A phenylalanine on a helix of the gammaproteobacterial co-chaperone HscB homolog marks this site, alongside leucines, methionines, charged side chains and a loop. Every structure and outcome here is a computed prediction, not an assay result.

Target sequence: MNHFELFGLTPRFELDASALAETYRLLQAKFHPDRFAAAPQGERLVAVSRAAQINEAYAILKAPVRRAEYLLSLNGHDLRGETRTLQDRAFLMQQMEWREQLDEVRTASDVDAAIDALRREIKDEHQQQMQHVQSQLDQQSWELAADTVRKLKFIEKMLEEIERLEDSLLEL

Starting minibinder: SISAEAFRAFASNSAAIDAFFAAILAAIDSDDDDDDDEDEELIRRLRRGFSPDNEEWFADLYDLFIPR

Modelled complex:
Amino acid sequence: MNHFELFGLTPRFELDASALAETYRLLQAKFHPDRFAAAPQGERLVAVSRAAQINEAYAILKAPVRRAEYLLSLNGHDLRGETRTLQDRAFLMQQMEWREQLDEVRTASDVDAAIDALRREIKDEHQQQMQHVQSQLDQQSWELAADTVRKLKFIEKMLEEIERLEDSLLEL
Amino acid sequence: SISAEAFRAFASNSAAIDAFFAAILAAIDSDDDDDDDEDEELIRRLRRGFSPDNEEWFADLYDLFIPR
Repeated sequence: MNHFELFGLTPRFELDASALAETYRLLQAKFHPDRFAAAPQGERLVAVSRAAQINEAYAILKAPVRRAEYLLSLNGHDLRGETRTLQDRAFLMQQMEWREQLDEVRTASDVDAAIDALRREIKDEHQQQMQHVQSQLDQQSWELAADTVRKLKFIEKMLEEIERLEDSLLEL
Repeated sequence: SISAEAFRAFASNSAAIDAFFAAILAAIDSDDDDDDDEDEELIRRLRRGFSPDNEEWFADLYDLFIPR
């Protein structure tokens, strides 16, 4: 039983986040430890295992990039075994430009404005790549979708680094 | 793929850094006999941007383009 099926979903990229969260709440309540307090140990261990499975599935399905990666793995394109070179010179050049802008933030005349501008630019590209992966998965273009997910994972690392930088500057 | 340990060993040497990024550019298919000047400028930009504070980012960038 895959993560989509555990939530009563068809394996696809598009889903309703509010409905997913509601299903998660219902599944958590169904396997809550209190429901099994008087059950035999074997039944309690199964319930604990199901609760862990539900939590893992929700963590993957609620995150669009993790959901896309998971959907690729179900269709035979596990990114952990990926050996293909990413063929996108423009993306490389864009990462170099973002890196340069991030390194210049600390010496900007208005650091908060520089961070906000860079974050907005990166989030715009993240959104554009998200639209690509949605279309590519819908068209079952698995290799193109795998490339787009690889880019998205790298973009999200940059967004995390921006958050860490902003946090460190606020502490000063 | 290059581990963070291997990248740190390379990064102590500017010639090794240049070779590292030249490998990324060479791995990207391009009709690029005409692009040697652009590649050299890209390598200079990457070298200027590199510092000990962002070694992991550059290692991740390499792994993105040249996975194991």

The binder has 68 residues; every residue named with a higher number is the target's. Initially, binder helix 4 lays W57, L61 and L64 against target F154, helix 3 covers M96, and helix 2 meets Q87, R89 and L92.

Are A27Q, I28V and F65Y together likely to hurt the interaction with the target? No, they should help, and this variant becomes the running best. On helix 4, Y65 keeps the phenylalanine's packing against L86 and L92 and adds hydrogen bonds to the backbone of D88 and L92, while its own backbone bonds to T85. On helix 2, V28 trades L92 for Q87, and position 27 loses its backbone bond to Q87. The new hydroxyl plausibly anchors the target's loop, though no swap is tested alone.

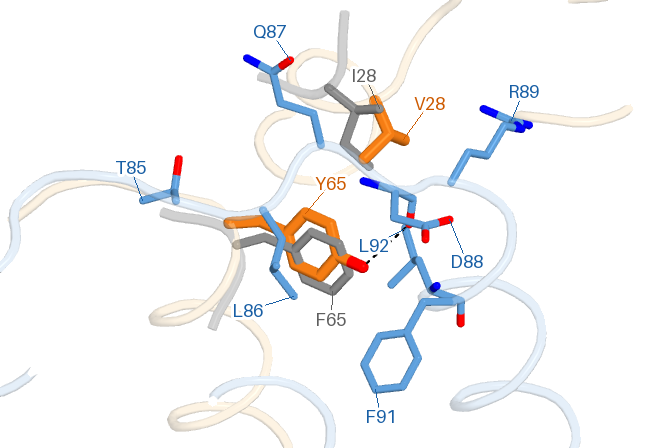
F65Y and I28V near target T85, D88, R89 and L92, with old side chains gray, new ones orange and target residues blue. Only one of the repeated predictions is pictured each time, with dashes for its possible hydrogen bonds; a bond that most other predictions lack is treated as absent in the text.

Is it true, as my colleague thinks, that the V28F, D60M, Y65K variant binds more poorly than the running best? Yes, it is predicted to be far worse, with no reliable placement on the target. Lysine lacks the ring that rests on L86 and L92, and methionine cannot keep the salt bridge from helix 4 to K157. Either loss could contribute, as could the added bulk at 28.

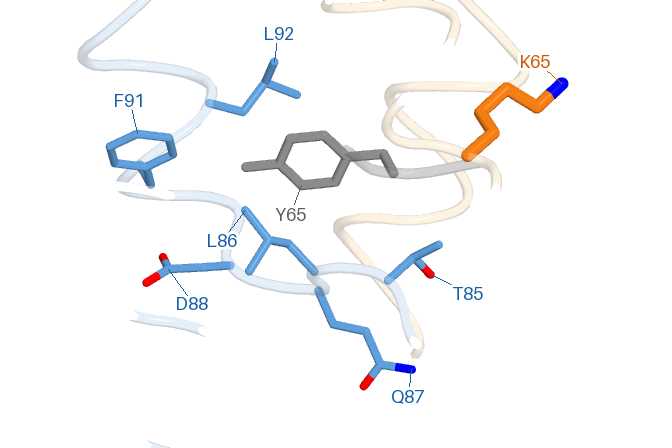
Y65K laid onto the earlier pose, beside target L86, D88 and L92.

Is complex formation favoured or disfavoured by Q27N, W57E and L61W? Strongly disfavoured in the model, which finds no convincing complex. Q27 only grazes the target, but W57 spreads over Q95, M96, R99, F154 and M158. Glutamate probably suits that largely nonpolar surface poorly, and tryptophan may crowd the space L61 fills against L92 and F154.

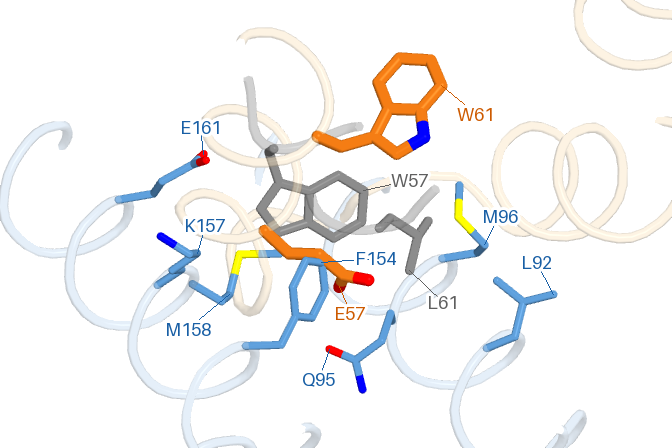
W57E and L61W laid onto the earlier pose, beside target L92, M96 and F154.

What is the expected affinity change for I24L, L42F, N54T and L61W? A large decrease, leaving the binding geometry uncertain. The swaps alter I24 against L92, L42 against M93 and M96, and N54 against R99. The recurrence of L61W fits the idea of crowding without proving it.

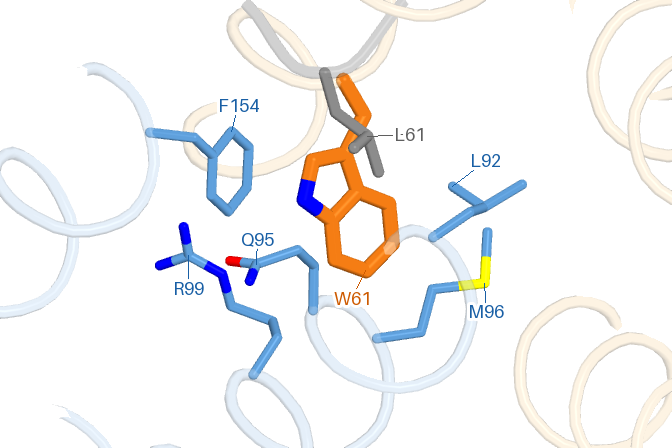
L61W among target L92, M96 and F154.

Compared with the running best, does the A23R, L46F, G49L version have improved binding? Yes, predicted binding improves, and all three swaps carry forward. On helix 3, L49 lies against R99 and E100, where glycine merely brushed D103, and F46 reaches L92 as well as M96. The larger side chains probably fill unused space, since even charged target residues offer nonpolar stems. Position 23 makes no lasting contact before or after.

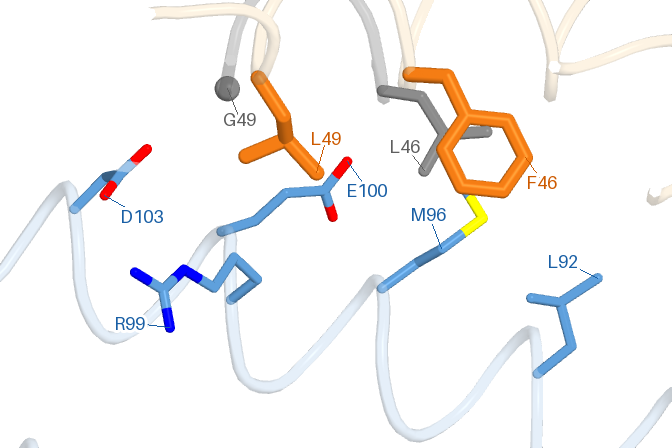
G49L and L46F with target L92, M96, R99 and E100.

Could you tell me whether L42K, L61K and D63S are likely to hurt the interaction? Yes, they likely hurt it badly, and no dependable pose emerges. D63 hardly meets the target, whereas L42 covers M93 and M96, and L61 covers L92 and F154. Burying lysine charges on those greasy patches is presumably costly.

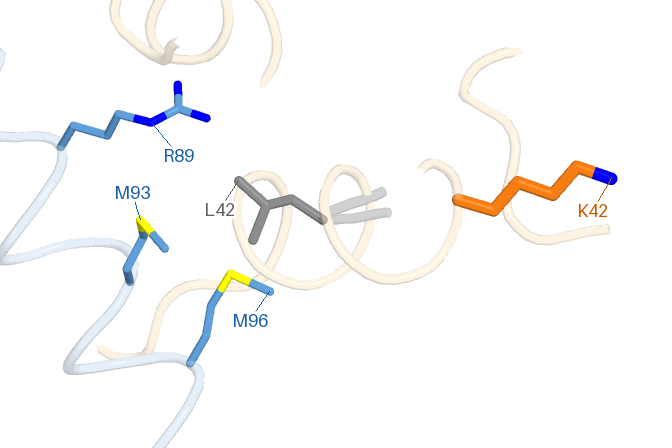
L42K laid onto the earlier pose, near target R89, M93 and M96.

Is my colleague correct that V28F, R45K, L61M and Y65W weaken binding? Yes, predicted binding falls sharply. W65 still rests on L86 and L92 but loses the tyrosine's bonds to the D88 and L92 backbone. K45 and M61 keep their predecessors' partners, and F28 adds D88. This points to the missing hydroxyl, although I24 and F46 also lose touch with L92.

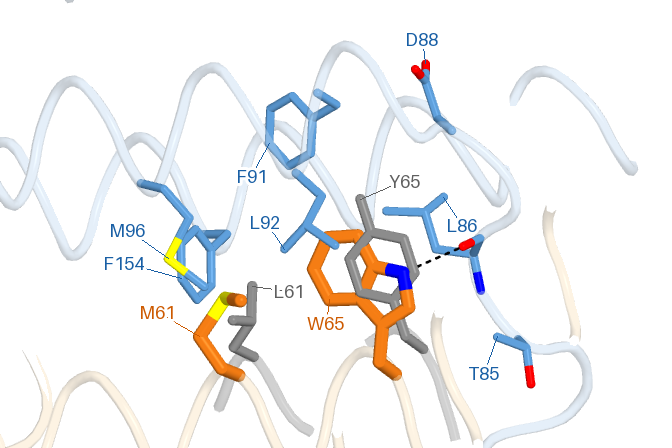
Y65W and L61M with target L86, D88, L92 and F154.

Do E38Y, L49M, L61H and Y65R favour or disfavour complex formation? They heavily disfavour it in the prediction, which cannot place the binder with confidence. E38Y removes the charge that pairs helix 3 with R89, while histidine and arginine bring polar groups to two positions that cover L92. Both changes could outweigh the milder swap at 49.

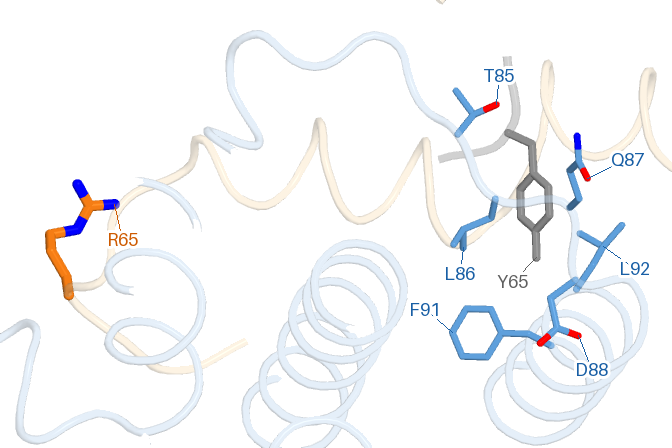
Y65R laid onto the earlier pose, near target L86, D88 and L92.

What affinity change is expected from D29S, D53E, A59V and V66 in place of I66 (I66V)? An increase, making this the running best. D53, in the loop before helix 4, only skimmed R99 and E161; glutamate, one carbon longer, forms a salt bridge with R106. That reach is the likeliest explanation, since the other three positions make little or no contact either way. F46 slips off L92.

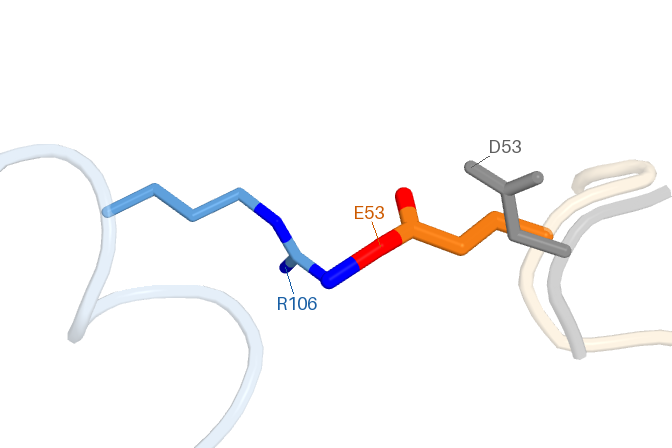
D53E with target R106.

Does the F46Y, E53A, N54D, Y65T version bind better than the running best? No, computed binding declines steeply, with no settled arrangement. Alanine cannot bridge to R106, and threonine lacks the tyrosine's reach. N54 has been hydrogen bonding to R99 and D103, so aspartate there may be repelled by D103.

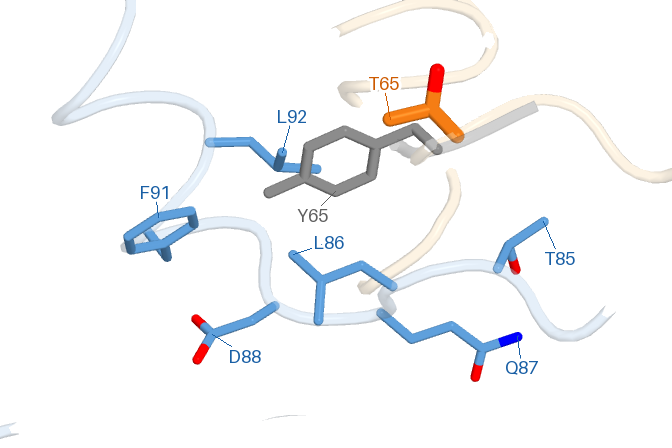
Y65T beside target L86, D88 and L92.

Are D37E, L42Y and S51T likely to hurt the interaction? Yes, they likely do. Positions 37 and 51 stay clear of the target, and Y42 touches M93 as well as M96. However, the E53 bridge to R106 disappears, along with Y65's contacts to T85 and Q87, suggesting that the bulkier ring shifts the binder.

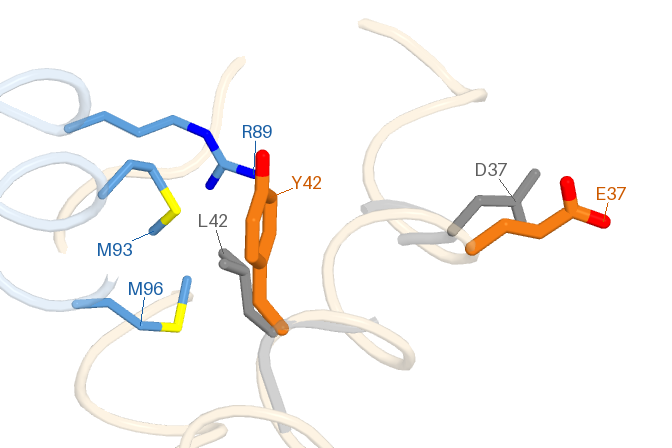
L42Y and D37E with target R89, M93 and M96.

Is it true that the V28N, R45N, L49H variant binds more poorly? Yes, far more poorly in the model. N28 bonds to the Q87 backbone, N45 to E100 and the M96 backbone, and H49 to D103. Those hydrogen bonds apparently cannot repay the loss of valine's packing on L92 and arginine's salt bridges to E97 and E100. E53 and N54 lose their polar links too.

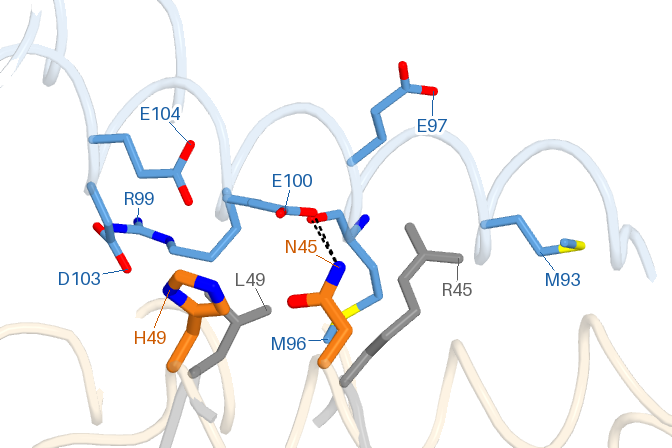
L49H and R45N with target M96, E97, E100 and D103.

Is complex formation favoured or disfavoured by V28A, E53N, L61H and Y65F? It is predicted to be greatly disfavoured, without a trustworthy pose. The swaps trim the side chain at 28 and remove both the charge facing R106 and the tyrosine hydroxyl. Because the starting design docks with F65, that reversion seems an incomplete explanation; polar histidine against L92 and F154 is another suspect.

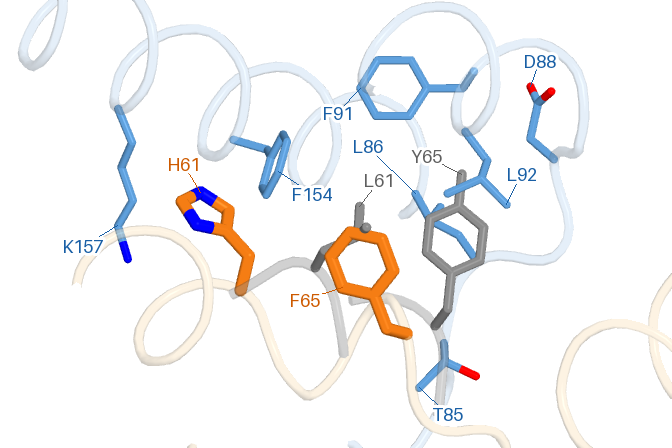
Y65F and L61H laid onto the earlier pose, near target L86, L92 and F154.

What is the expected affinity change for E38Q, L42V, F46H and D60S? A decrease. Q38 and S60 give up salt bridges to R89 and K157, and the shorter V42 touches M93 instead of M96. H46 stays on M96 and gains a hydrogen bond to E100, seemingly too little compensation.

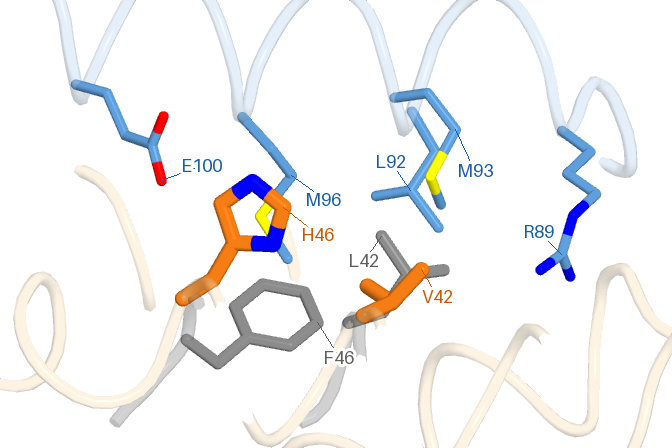
F46H and L42V with target M93, M96 and E100.

Compared with the running best, do E53S, L61A, Y65E and V66I improve binding? No, predicted binding drops a long way, and the docking is unresolved. V66I merely restores a peripheral residue. Serine forfeits the R106 bridge, alanine probably leaves a gap at L92 and F154, and glutamate puts a negative charge near L86 and D88.

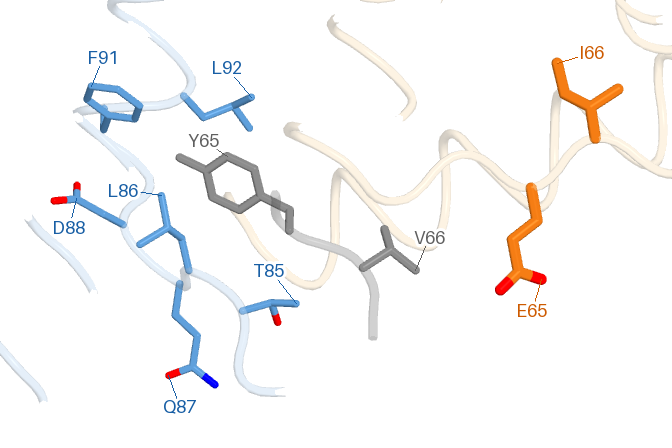
Y65E and V66I laid onto the earlier pose, near target T85, L86 and D88.

Would E38A, L64D and Y65S be likely to hurt the interaction? Yes, severely, by the prediction. A38 loses R89 and M93, and S65 only brushes T85. D64 still bonds to the L86 backbone and touches F154, but loses the leucine's packing on L86 and R150. Small polar groups appear to be poor substitutes for bulk at this end of helix 4.

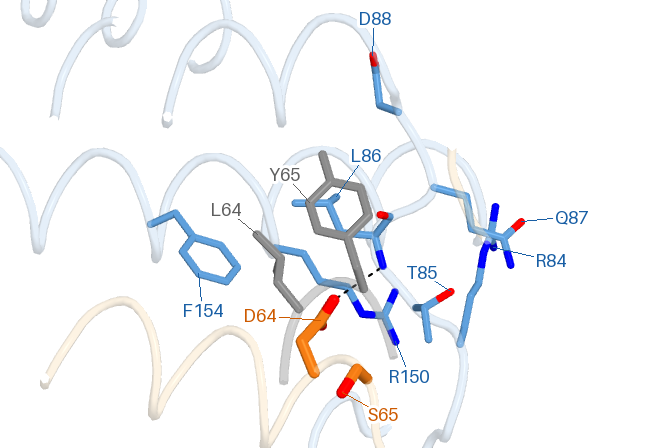
L64D and Y65S with target T85, L86, R150 and F154.

Does the L25F, E53V, Y65D variant bind more poorly, as my colleague thinks? Yes, it is computed to be much worse, with no credible bound structure. L25 scarcely reaches L92, so the contacts say little about that swap. Valine cannot pair with R106, and aspartate presumably supplies neither the tyrosine's packing nor its hydrogen bond donor.

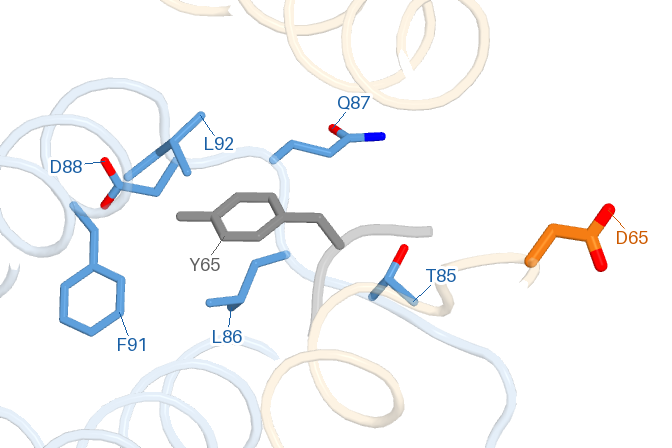
Y65D laid onto the earlier pose, beside target L86, D88 and L92.

Is complex formation favoured or disfavoured by L49I, N54Y and D63P? Strongly disfavoured in the model. I49 keeps R99 but loses E100, and Y54 bonds to D103 but no longer to R99. P63 gains a backbone bond to R150, yet proline may distort helix 4, which would fit W57 leaving M96 and Y65 leaving T85 and Q87.

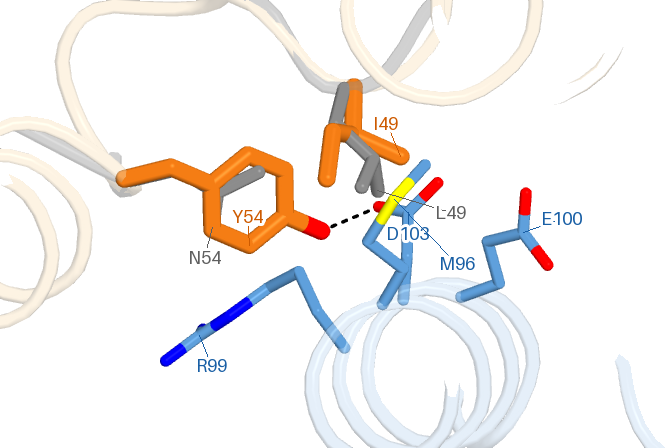
N54Y and L49I with target R99, E100 and D103.

The best design overall combines A23R, A27Q, I28V, D29S, L46F, G49L, D53E, A59V, F65Y and I66V, and is predicted to bind far better than the start, through a confidently modelled interface.

Final sequence: SISAEAFRAFASNSAAIDAFFARILAQVSSDDDDDDDEDEELIRRFRRLFSPENEEWFVDLYDLYVPR

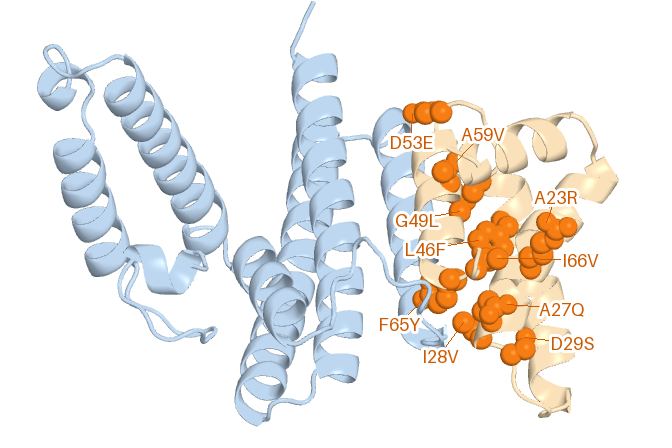
The final complex, with the target pale blue, the binder pale orange and side chains that differ from the start as orange spheres.

The predictions favour a nonpolar core on binder helix 4: W57, L61 and L64 around target F154, and Y65 with its ring on L86 and L92 and its hydroxyl available to the target backbone. I24 and V28 help cover L92, L42 and F46 cover M96, and L49 rests on R99 and E100. Around that core they favour complementary charges, with E38 and D39 facing R89, R45 facing E97 and E100, E53 facing R106 and D60 facing K157, plus a neutral N54 bonding to R99 and D103.

Because the swaps come in groups, each individual preference is an inference. Still, the predictions argue against replacing Y65, resizing L61 or making it polar, putting charges in the core or proline in helix 4, and trading salt bridges or packing for extra hydrogen bonds.